Student: The target is the endoribonuclease YbeY from Alphaproteobacteria: MGITLLIRDARWRKTRSLGARLKRAAALALEQGASDSAASLVILLTDDKRLRALNSSFRGKDKPTNVLSFPAAANRDGYLGDIAVAYGVAAAEARDAGKSLADHAAHLVVHGVLHLLGFDHRTARQAKVMESLEVKVLKTLHIADPYGRKVA

The starting minibinder is: DLQVKRIEFKLALAEYNDNVRKARRSGGPSRAAIIAIILSGLKAKYLLRQIAAELDDEDGDPEIASMFRAVN

Predicted starting complex, target first:
């Protein structure tokens, strides 16, 4: 598995071992859609300005966002694409939710990997399946269910 | 690495598009806005040439073709 981490905002470096933790989160998420081939992806940890510019240029939405996924075209190398995370939005969301940035960033990375595996591109029902997979992966990482404590 | 260059190209292109959009809002670009457009555009084109050079064995790569369309 080839998970490459790029840091383009120094504030991400404040949390020791965050990179290793995010790579592990991505690896576990890849297992949800894993095939018989080795998968690879890039995680970009950047600032809000860069992610907003990416969102505008490639999604046509000029607004803040926390995470973007850029699926690669089909290929034989197992390269799935890229995930980009915005520091300021992610940090604010973590504070508002009473979570560590590390736990929240891991969730955003898992979310992004599931997008690369194709879970978000079909229906609202697919989004619900995607949330269930996120909770499953996060439980393995000892991260609380981010979608609340609703009991059926 | 090629995967790293691909995301760096997307960043440079996004910066270029952002600079162009900002210049349009002002009704005419300042000298600084023009310089920002030129520098970000040159960075995107440099990265694209580096990507293309690494893909000489993959002529007609659809992702590369899409990148060329994005800079035009």
């Amino acid at each position: 598995m080839g998970i490459t981490l790029l840091i383009r905002d120094a504030r991400w470096r404040k949390t020791r071992s965050l990179g290793a933790r995010l790579k592990r989160a991505a690896a576990l998420a890849l297992e949800q859609g894993a095939s018989d081939s080795a998968a690879s992806l890039v995680i970009l940890l950047t600032d809000d300005k860069r992610l907003r510019a990416l969102n505008s240029s490639f999604r046509g939405k000029d607004k803040p966002t926390n995470v973007l996924s850029f699926p690669a075209a089909a290929n034989r190398d197992g390269y799935l694409g890229d995930i980009a995370v915005a520091y300021g939005v992610a940090a604010a969301e973590a504070r508002d939710a009473g979570k560590s940035l590390a736990d929240h960033a891991a969730h955003l990375v898992v979310h992004g990997v599931l997008h690369l595996l194709g879970f978000d591109h079909r229906t609202a029902r697919q989004a619900k399946v995607m949330e269930s997979l996120e909770v499953k992966v996060l439980k393995t990482l000892h991260i609380a269910d981010p979608y609340g404590r609703k009991v059926a | 690495d090629l995967q790293v260059k691909r995301i760096e190209f997307k960043l440079a292109l996004a910066e270029y598009n952002d600079n162009v959009r900002k210049a349009r809002r002002s009704g005419g670009p300042s000298r600084a806005a023009i310089i920002a457009i030129i520098l970000s555009g040159l960075k995107a084109k440099y990265l694209l040439r580096q990507i293309a050079a690494e893909l000489d064995d993959e002529d007609g790569d659809p992702e590369i073709a899409s990148m060329f369309r994005a800079v035009n």

All structures and binding outcomes here are computed predictions, not laboratory measurements.

What does Lys10→Trp + Ala14→Phe in the binder's first helix do?

Tutor: It is predicted to destabilize the complex greatly. Lys10 lies against target Phe58 and Phe70 and forms a salt bridge with Asp82, while Ala14 meets target Ala53 and Leu54. The variant cannot be placed reliably. Crowding or the lost charge could be responsible, and neither mutation is kept.

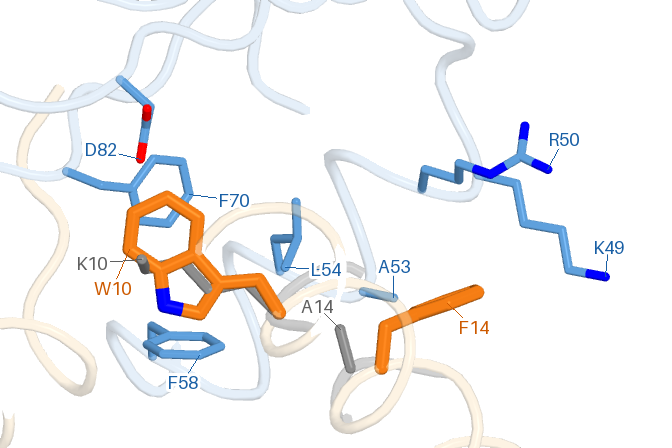
Lys10→Trp + Ala14→Phe, with old side chains gray, new ones orange, and target residues including Ala53, Leu54, Phe58 and Asp82 blue. Here and below, any dashes link polar atoms that lie close in one sampled model; only those that persist from model to model count as bonds in the text.

Student: What about Glu63→Gln, in helix 3?

Tutor: The modelled interface improves greatly. Glutamate has no stable contact, whereas glutamine hydrogen-bonds to the target's Ala73 backbone and rests against Asn75. An amide can donate hydrogen bonds that a carboxylate cannot, which may explain the gain. The binder also shifts, pairing its Asp56 and Glu58 with target Arg76. This becomes the working design.

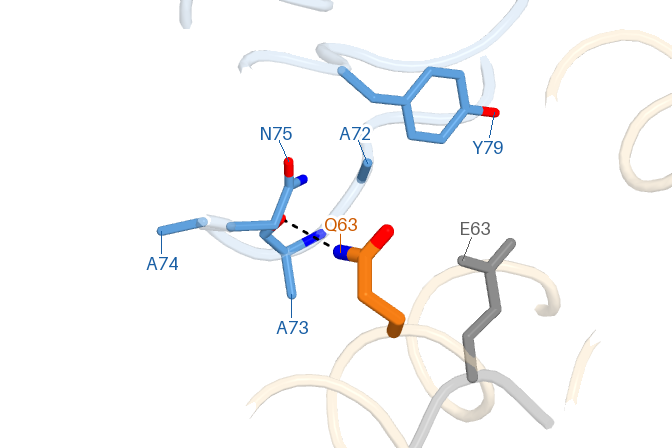
Glu63→Gln beside target Ala73, Ala74 and Asn75.

Student: And Asn17→Arg + Asp57→Gly?

Tutor: The prediction hardly moves, so the working design stays. In helix 1, Asn17 already hydrogen-bonds to target Ser57. Arginine keeps that bond and adds packing and a backbone bond there, without evident benefit. Binder loop position 57 has no lasting contact either way.

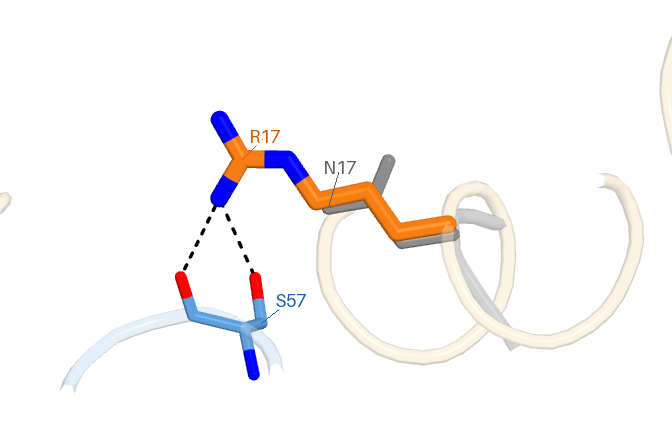
Asn17→Arg beside target Ser57.

Student: How does Val71→Arg, in the binder's tail, fare?

Tutor: It is disfavored by the calculation. Both residues bond backbone to backbone with target Ser69 and touch Pro71 and His115, but arginine loses valine's packing against Ser69. The neighbouring binder Asn72 also changes hydrogen-bond partners. Compact valine seems to seat the tail better.

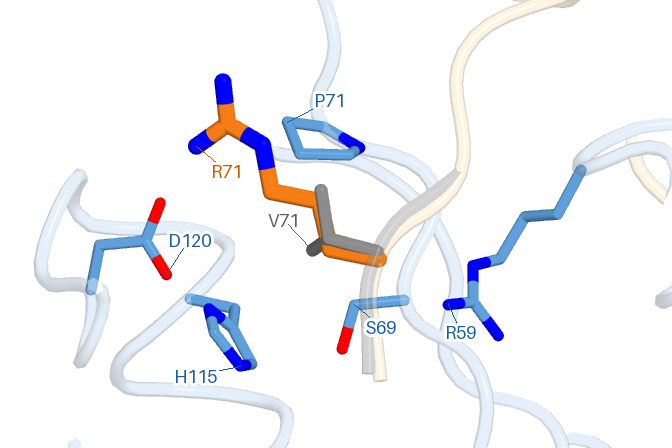
Val71→Arg near target Ser69, Pro71 and His115.

Student: What happens with Lys10→His + Gln63→Glu?

Tutor: The modelled interface deteriorates sharply, leaving no dependable binding arrangement. The variant removes both the lysine that pairs with target Asp82 and the amide that bonds to target Ala73. Undoing the earlier gain probably contributes, but this pair cannot separate the effects.

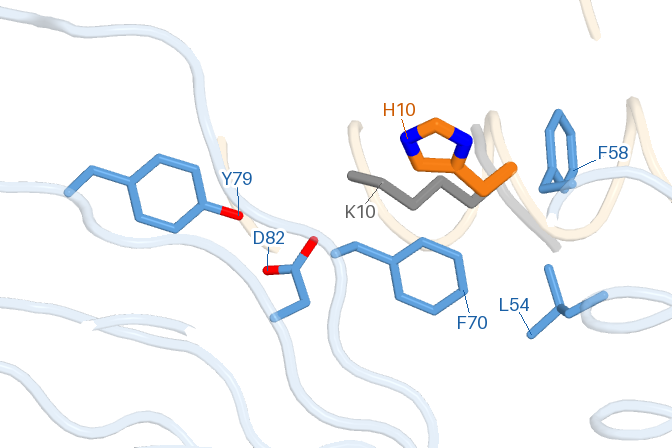
Lys10→His near target Phe58, Phe70 and Asp82.

Student: And Leu13→Tyr + Pro62→Lys?

Tutor: This is predicted to stabilize the complex and becomes the working design. In helix 1, Leu13 touches target Phe58, while the larger tyrosine covers Ser57 too. Position 62, in helix 3, only grazes target Ala73 before and after. Binder Phe68 also reaches target Phe58, although the salt bridges to target Arg76 disappear. The contacts suggest broader packing, but neither mutation is tested alone.

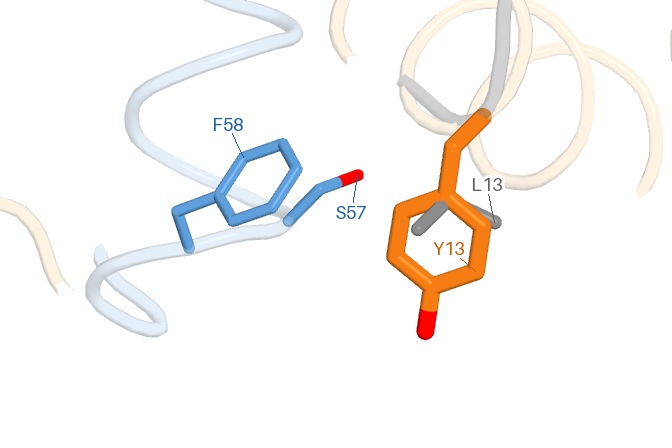
Leu13→Tyr beside target Ser57 and Phe58.

Student: What does Ser66→Ala do in helix 3?

Tutor: It is essentially neutral in the calculation and is not adopted. Alanine still sits against target Ala72 and Ala73 but loses serine's hydrogen bond to the Ala73 backbone, so that bond appears dispensable.

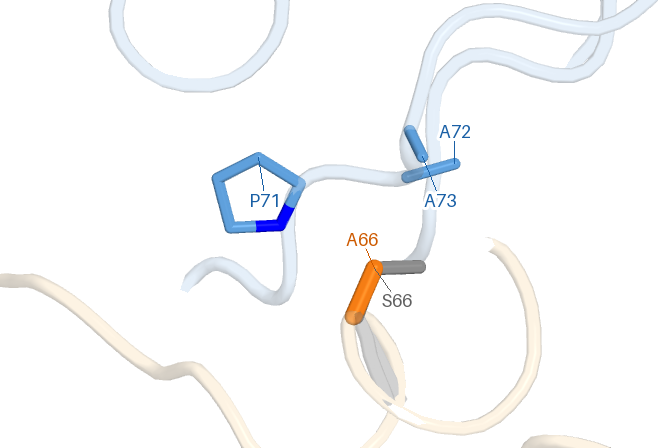
Ser66→Ala beside target Pro71, Ala72 and Ala73.

Student: How about Lys10→His + Val71→Arg?

Tutor: It is expected to hurt badly. His10 keeps the contacts with target Phe58 and Phe70 but loses the Asp82 salt bridge. Arg71 gains a bridge to target Asp120, yet approaches the like-charged Arg122 and no longer packs against Ser69. A new charge pair evidently need not outweigh accompanying losses.

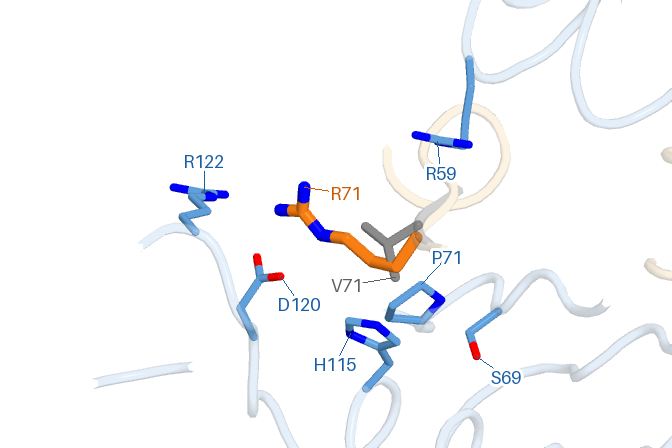
Val71→Arg near target Ser69, Asp120 and Arg122.

Student: And Lys10→His alone?

Tutor: It is predicted to destabilize the complex. Histidine still meets both target phenylalanines, but it is shorter and mostly uncharged, and the bridge to target Asp82 vanishes. Binder Leu11 also loses target Leu54, and binder Gln63 loses target Asn75. Lysine may therefore help position both helices.

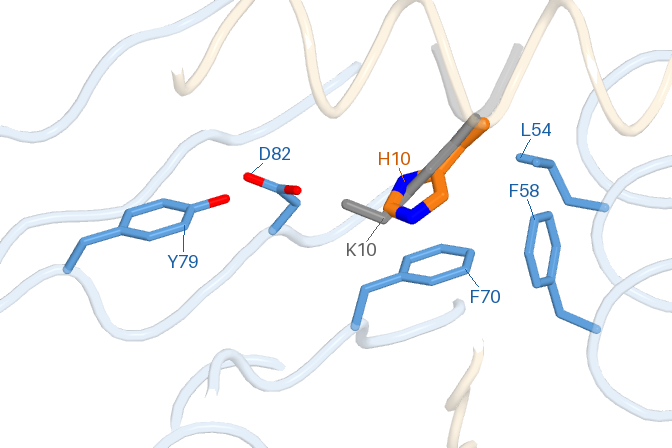
Lys10→His among target Leu54, Phe58, Phe70 and Asp82.

Student: What about Lys10→His + Asp56→Lys?

Tutor: The calculation disfavors it. Binder loop position 56 makes no persistent contact with either charge, while His10 again lacks the bridge to target Asp82. New bonds from binder Arg6 to the target backbone at Phe70 and Pro71 do not appear to compensate.

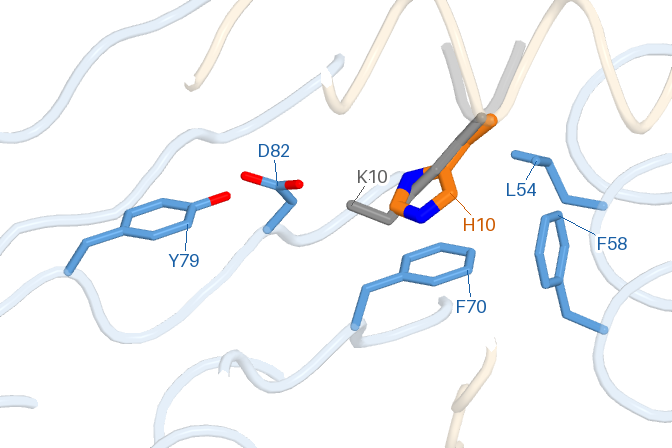
Lys10→His with target Phe70, Tyr79 and Asp82.

Student: And Asp56→Lys + Asp57→Gly?

Tutor: The modelled interface is about as good as before, and the pair is not kept. Neither loop position steadily engages the target, before or after, which may be why removing two negative charges matters so little.

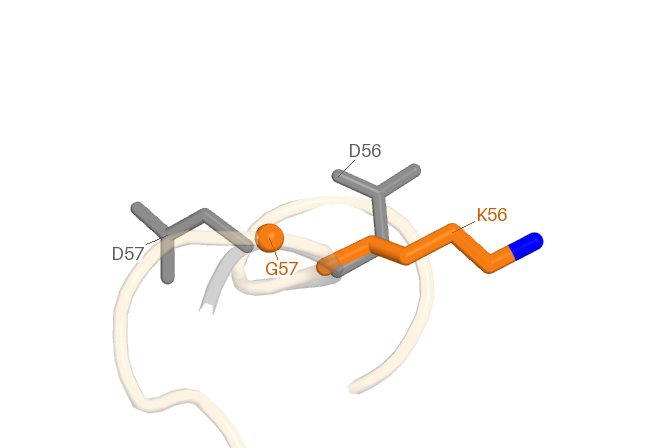
Asp56→Lys + Asp57→Gly, with no target residue near enough to draw.

Student: How does Asn17→Gly fare?

Tutor: It is expected to make little difference, and asparagine stays. Glycine gives up the hydrogen bond to target Ser57 and merely brushes it. Together with the arginine variant, this suggests that position 17 is tolerant.

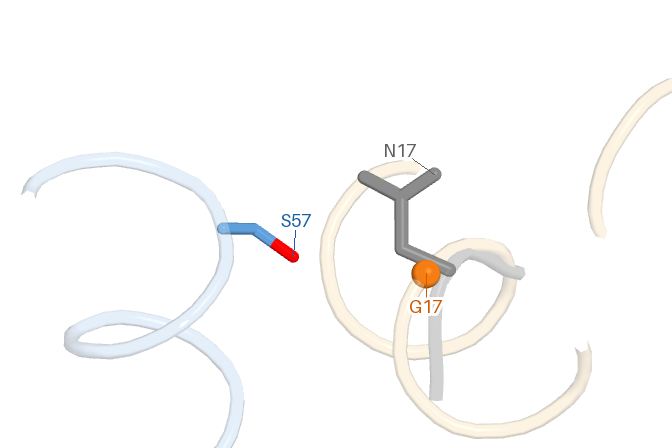
Asn17→Gly beside target Ser57.

Student: What comes of Lys10→His + Asp57→Gly?

Tutor: The modelled interface deteriorates. Binder position 57 remains disengaged, while the salt bridge to target Asp82 and contacts with target Leu54 and Asn75 are lost. This resembles Lys10→His alone, making histidine the likely cause.

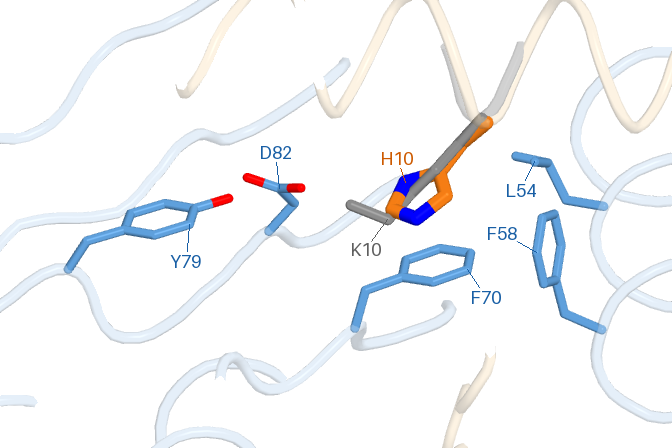
Lys10→His near target Leu54, Phe58 and Asp82.

Student: And Ile7→Val + Ser66→Ala?

Tutor: The calculation finds no real difference, so neither is carried forward. In helix 1, valine retains isoleucine's contacts with Val42, Leu44 and Asp82 on the target's strands and adds Leu6. A slightly smaller hydrophobic residue apparently suffices. Ala66 again preserves packing without the hydrogen bond.

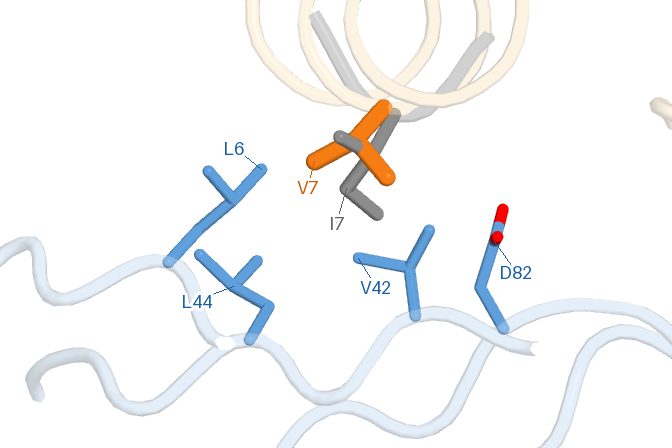
Ile7→Val with target Leu6, Val42, Leu44 and Asp82.

Student: What about Val4→Ile + Ser66→Ala?

Tutor: It comes out level with the working design, which stays. In helix 1, isoleucine reaches target Leu6, where Val4 currently has no firm contact, and Ala66 behaves as before. The extra hydrophobic contact brings no clear predicted benefit.

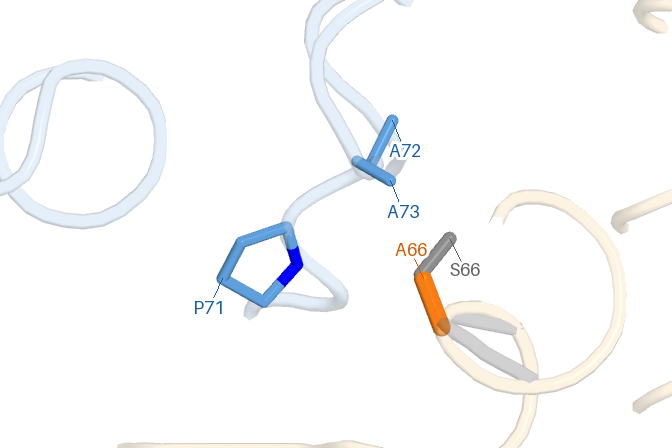
Ser66→Ala near target Ala72 and Ala73.

Student: And Lys10→His + Ser66→Ala?

Tutor: This is expected to hurt. Both positions keep their packing but lose their polar links, to target Asp82 and Ala73 respectively. Since Ser66→Ala alone is neutral and Lys10→His alone is disfavored, histidine probably accounts for it.

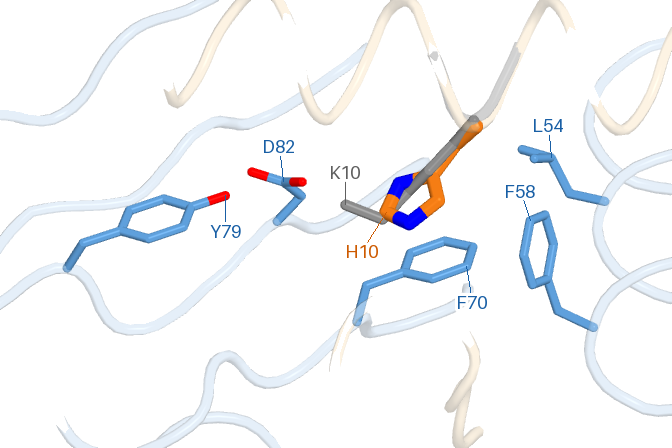
Lys10→His beside target Phe58, Phe70 and Asp82.

Student: What does Gln63→Asp + Ser66→Asp do?

Tutor: It is strongly disfavored. In the working design, Gln63 hydrogen-bonds to target Asn75 and the backbone of Ala73 and Ala74, whereas Asp63 scarcely reaches Ala73. Asp66 loses serine's hydrogen bond and its contact with target Ala72. Carboxylates probably suit this loop poorly because they cannot donate to backbone carbonyls, though each mutation's share is unknown.

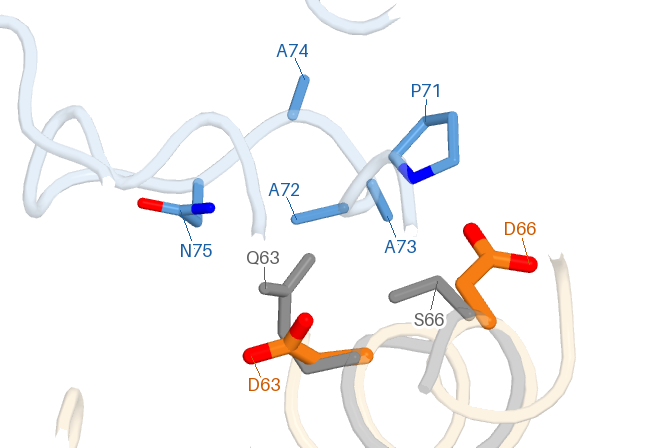
Gln63→Asp + Ser66→Asp beside target Ala72, Ala73, Ala74 and Asn75.

Student: How about Ala14→Asn?

Tutor: It is predicted to destabilize the complex severely. Asparagine keeps alanine's contacts with target Ala53 and Leu54 and even adds a hydrogen bond to Ser57. However, binder Leu11 loses its packing against target Leu44, Arg50 and Leu54. The larger, polar side chain may prop the helix away from that surface.

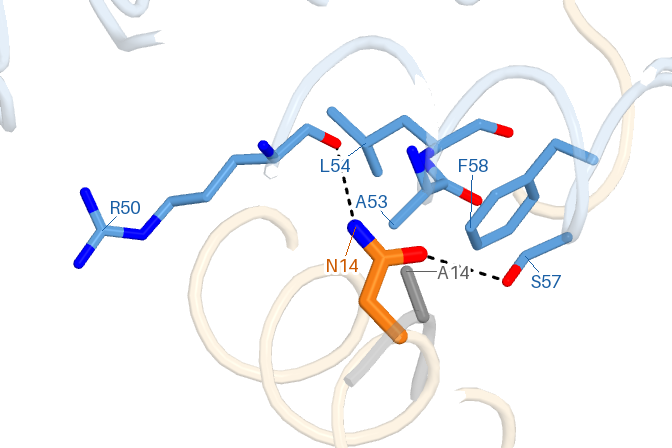
Ala14→Asn with target Arg50, Ala53, Leu54 and Ser57.

Student: And Ser66→Val + Arg69→Met?

Tutor: The modelled interface deteriorates. Val66 still touches target Ala72 and Ala73 but cannot make serine's hydrogen bond, and binder loop position 69 only skims the target either way. Alanine loses the same bond harmlessly, so these contacts do not explain the result. Binder Gln63 does lose its bond to target Asn75, which may contribute.

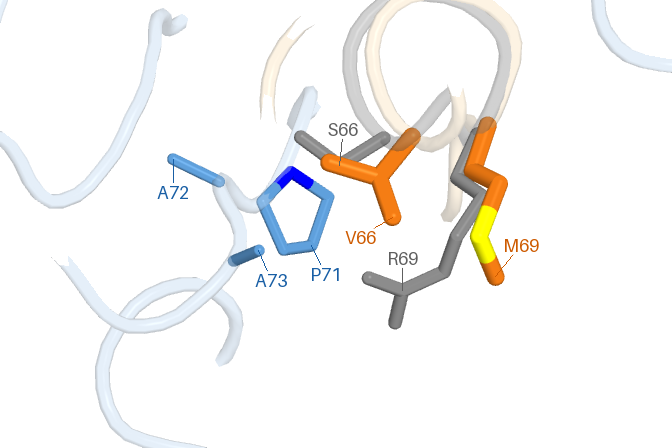
Ser66→Val + Arg69→Met near target Pro71, Ala72 and Ala73.

Student: Which design is best overall?

Tutor: The one carrying Leu13→Tyr + Pro62→Lys + Glu63→Gln. It is strongly favored over the start, and its interface is predicted with confidence: DLQVKRIEFKLAYAEYNDNVRKARRSGGPSRAAIIAIILSGLKAKYLLRQIAAELDDEDGDKQIASMFRAVN

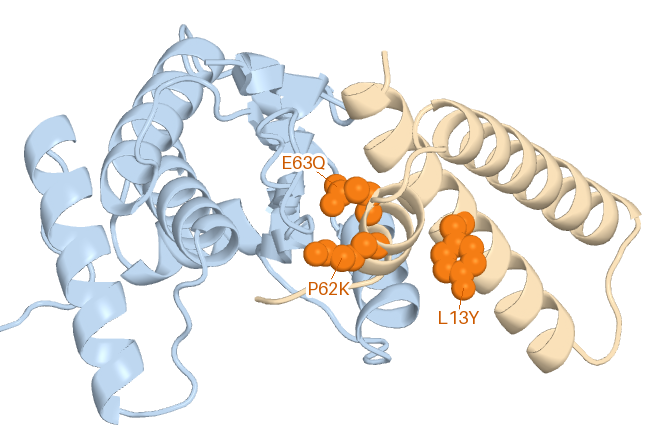
The final complex, with the target pale blue, the binder pale orange, and Leu13→Tyr + Pro62→Lys + Glu63→Gln as orange spheres.

Student: What does this target want from a binder?

Tutor: In helix 1, the predictions favor lysine at 10, lying against target Phe58 and Phe70 and reaching Asp82. They favor a small alanine at 14, which seems to let binder Leu11 settle on target Leu44, Arg50 and Leu54. Position 7 accepts isoleucine or valine. Tyrosine at 13 covers target Ser57 and Phe58, though its benefit is seen only alongside binder Lys62.

Further along, they favor a neutral hydrogen-bond donor, glutamine, at 63 for the target's Ala73 to Asn75 loop, serine or alanine at 66, and compact valine at 71 against target Ser69, Pro71 and His115. Binder positions 4, 17, 56 and 57 appear to tolerate the mutations tried.

The predictions argue against histidine at 10, asparagine at 14, acidic residues at 63, arginine at 71, and large aromatics at 10 and 14 together.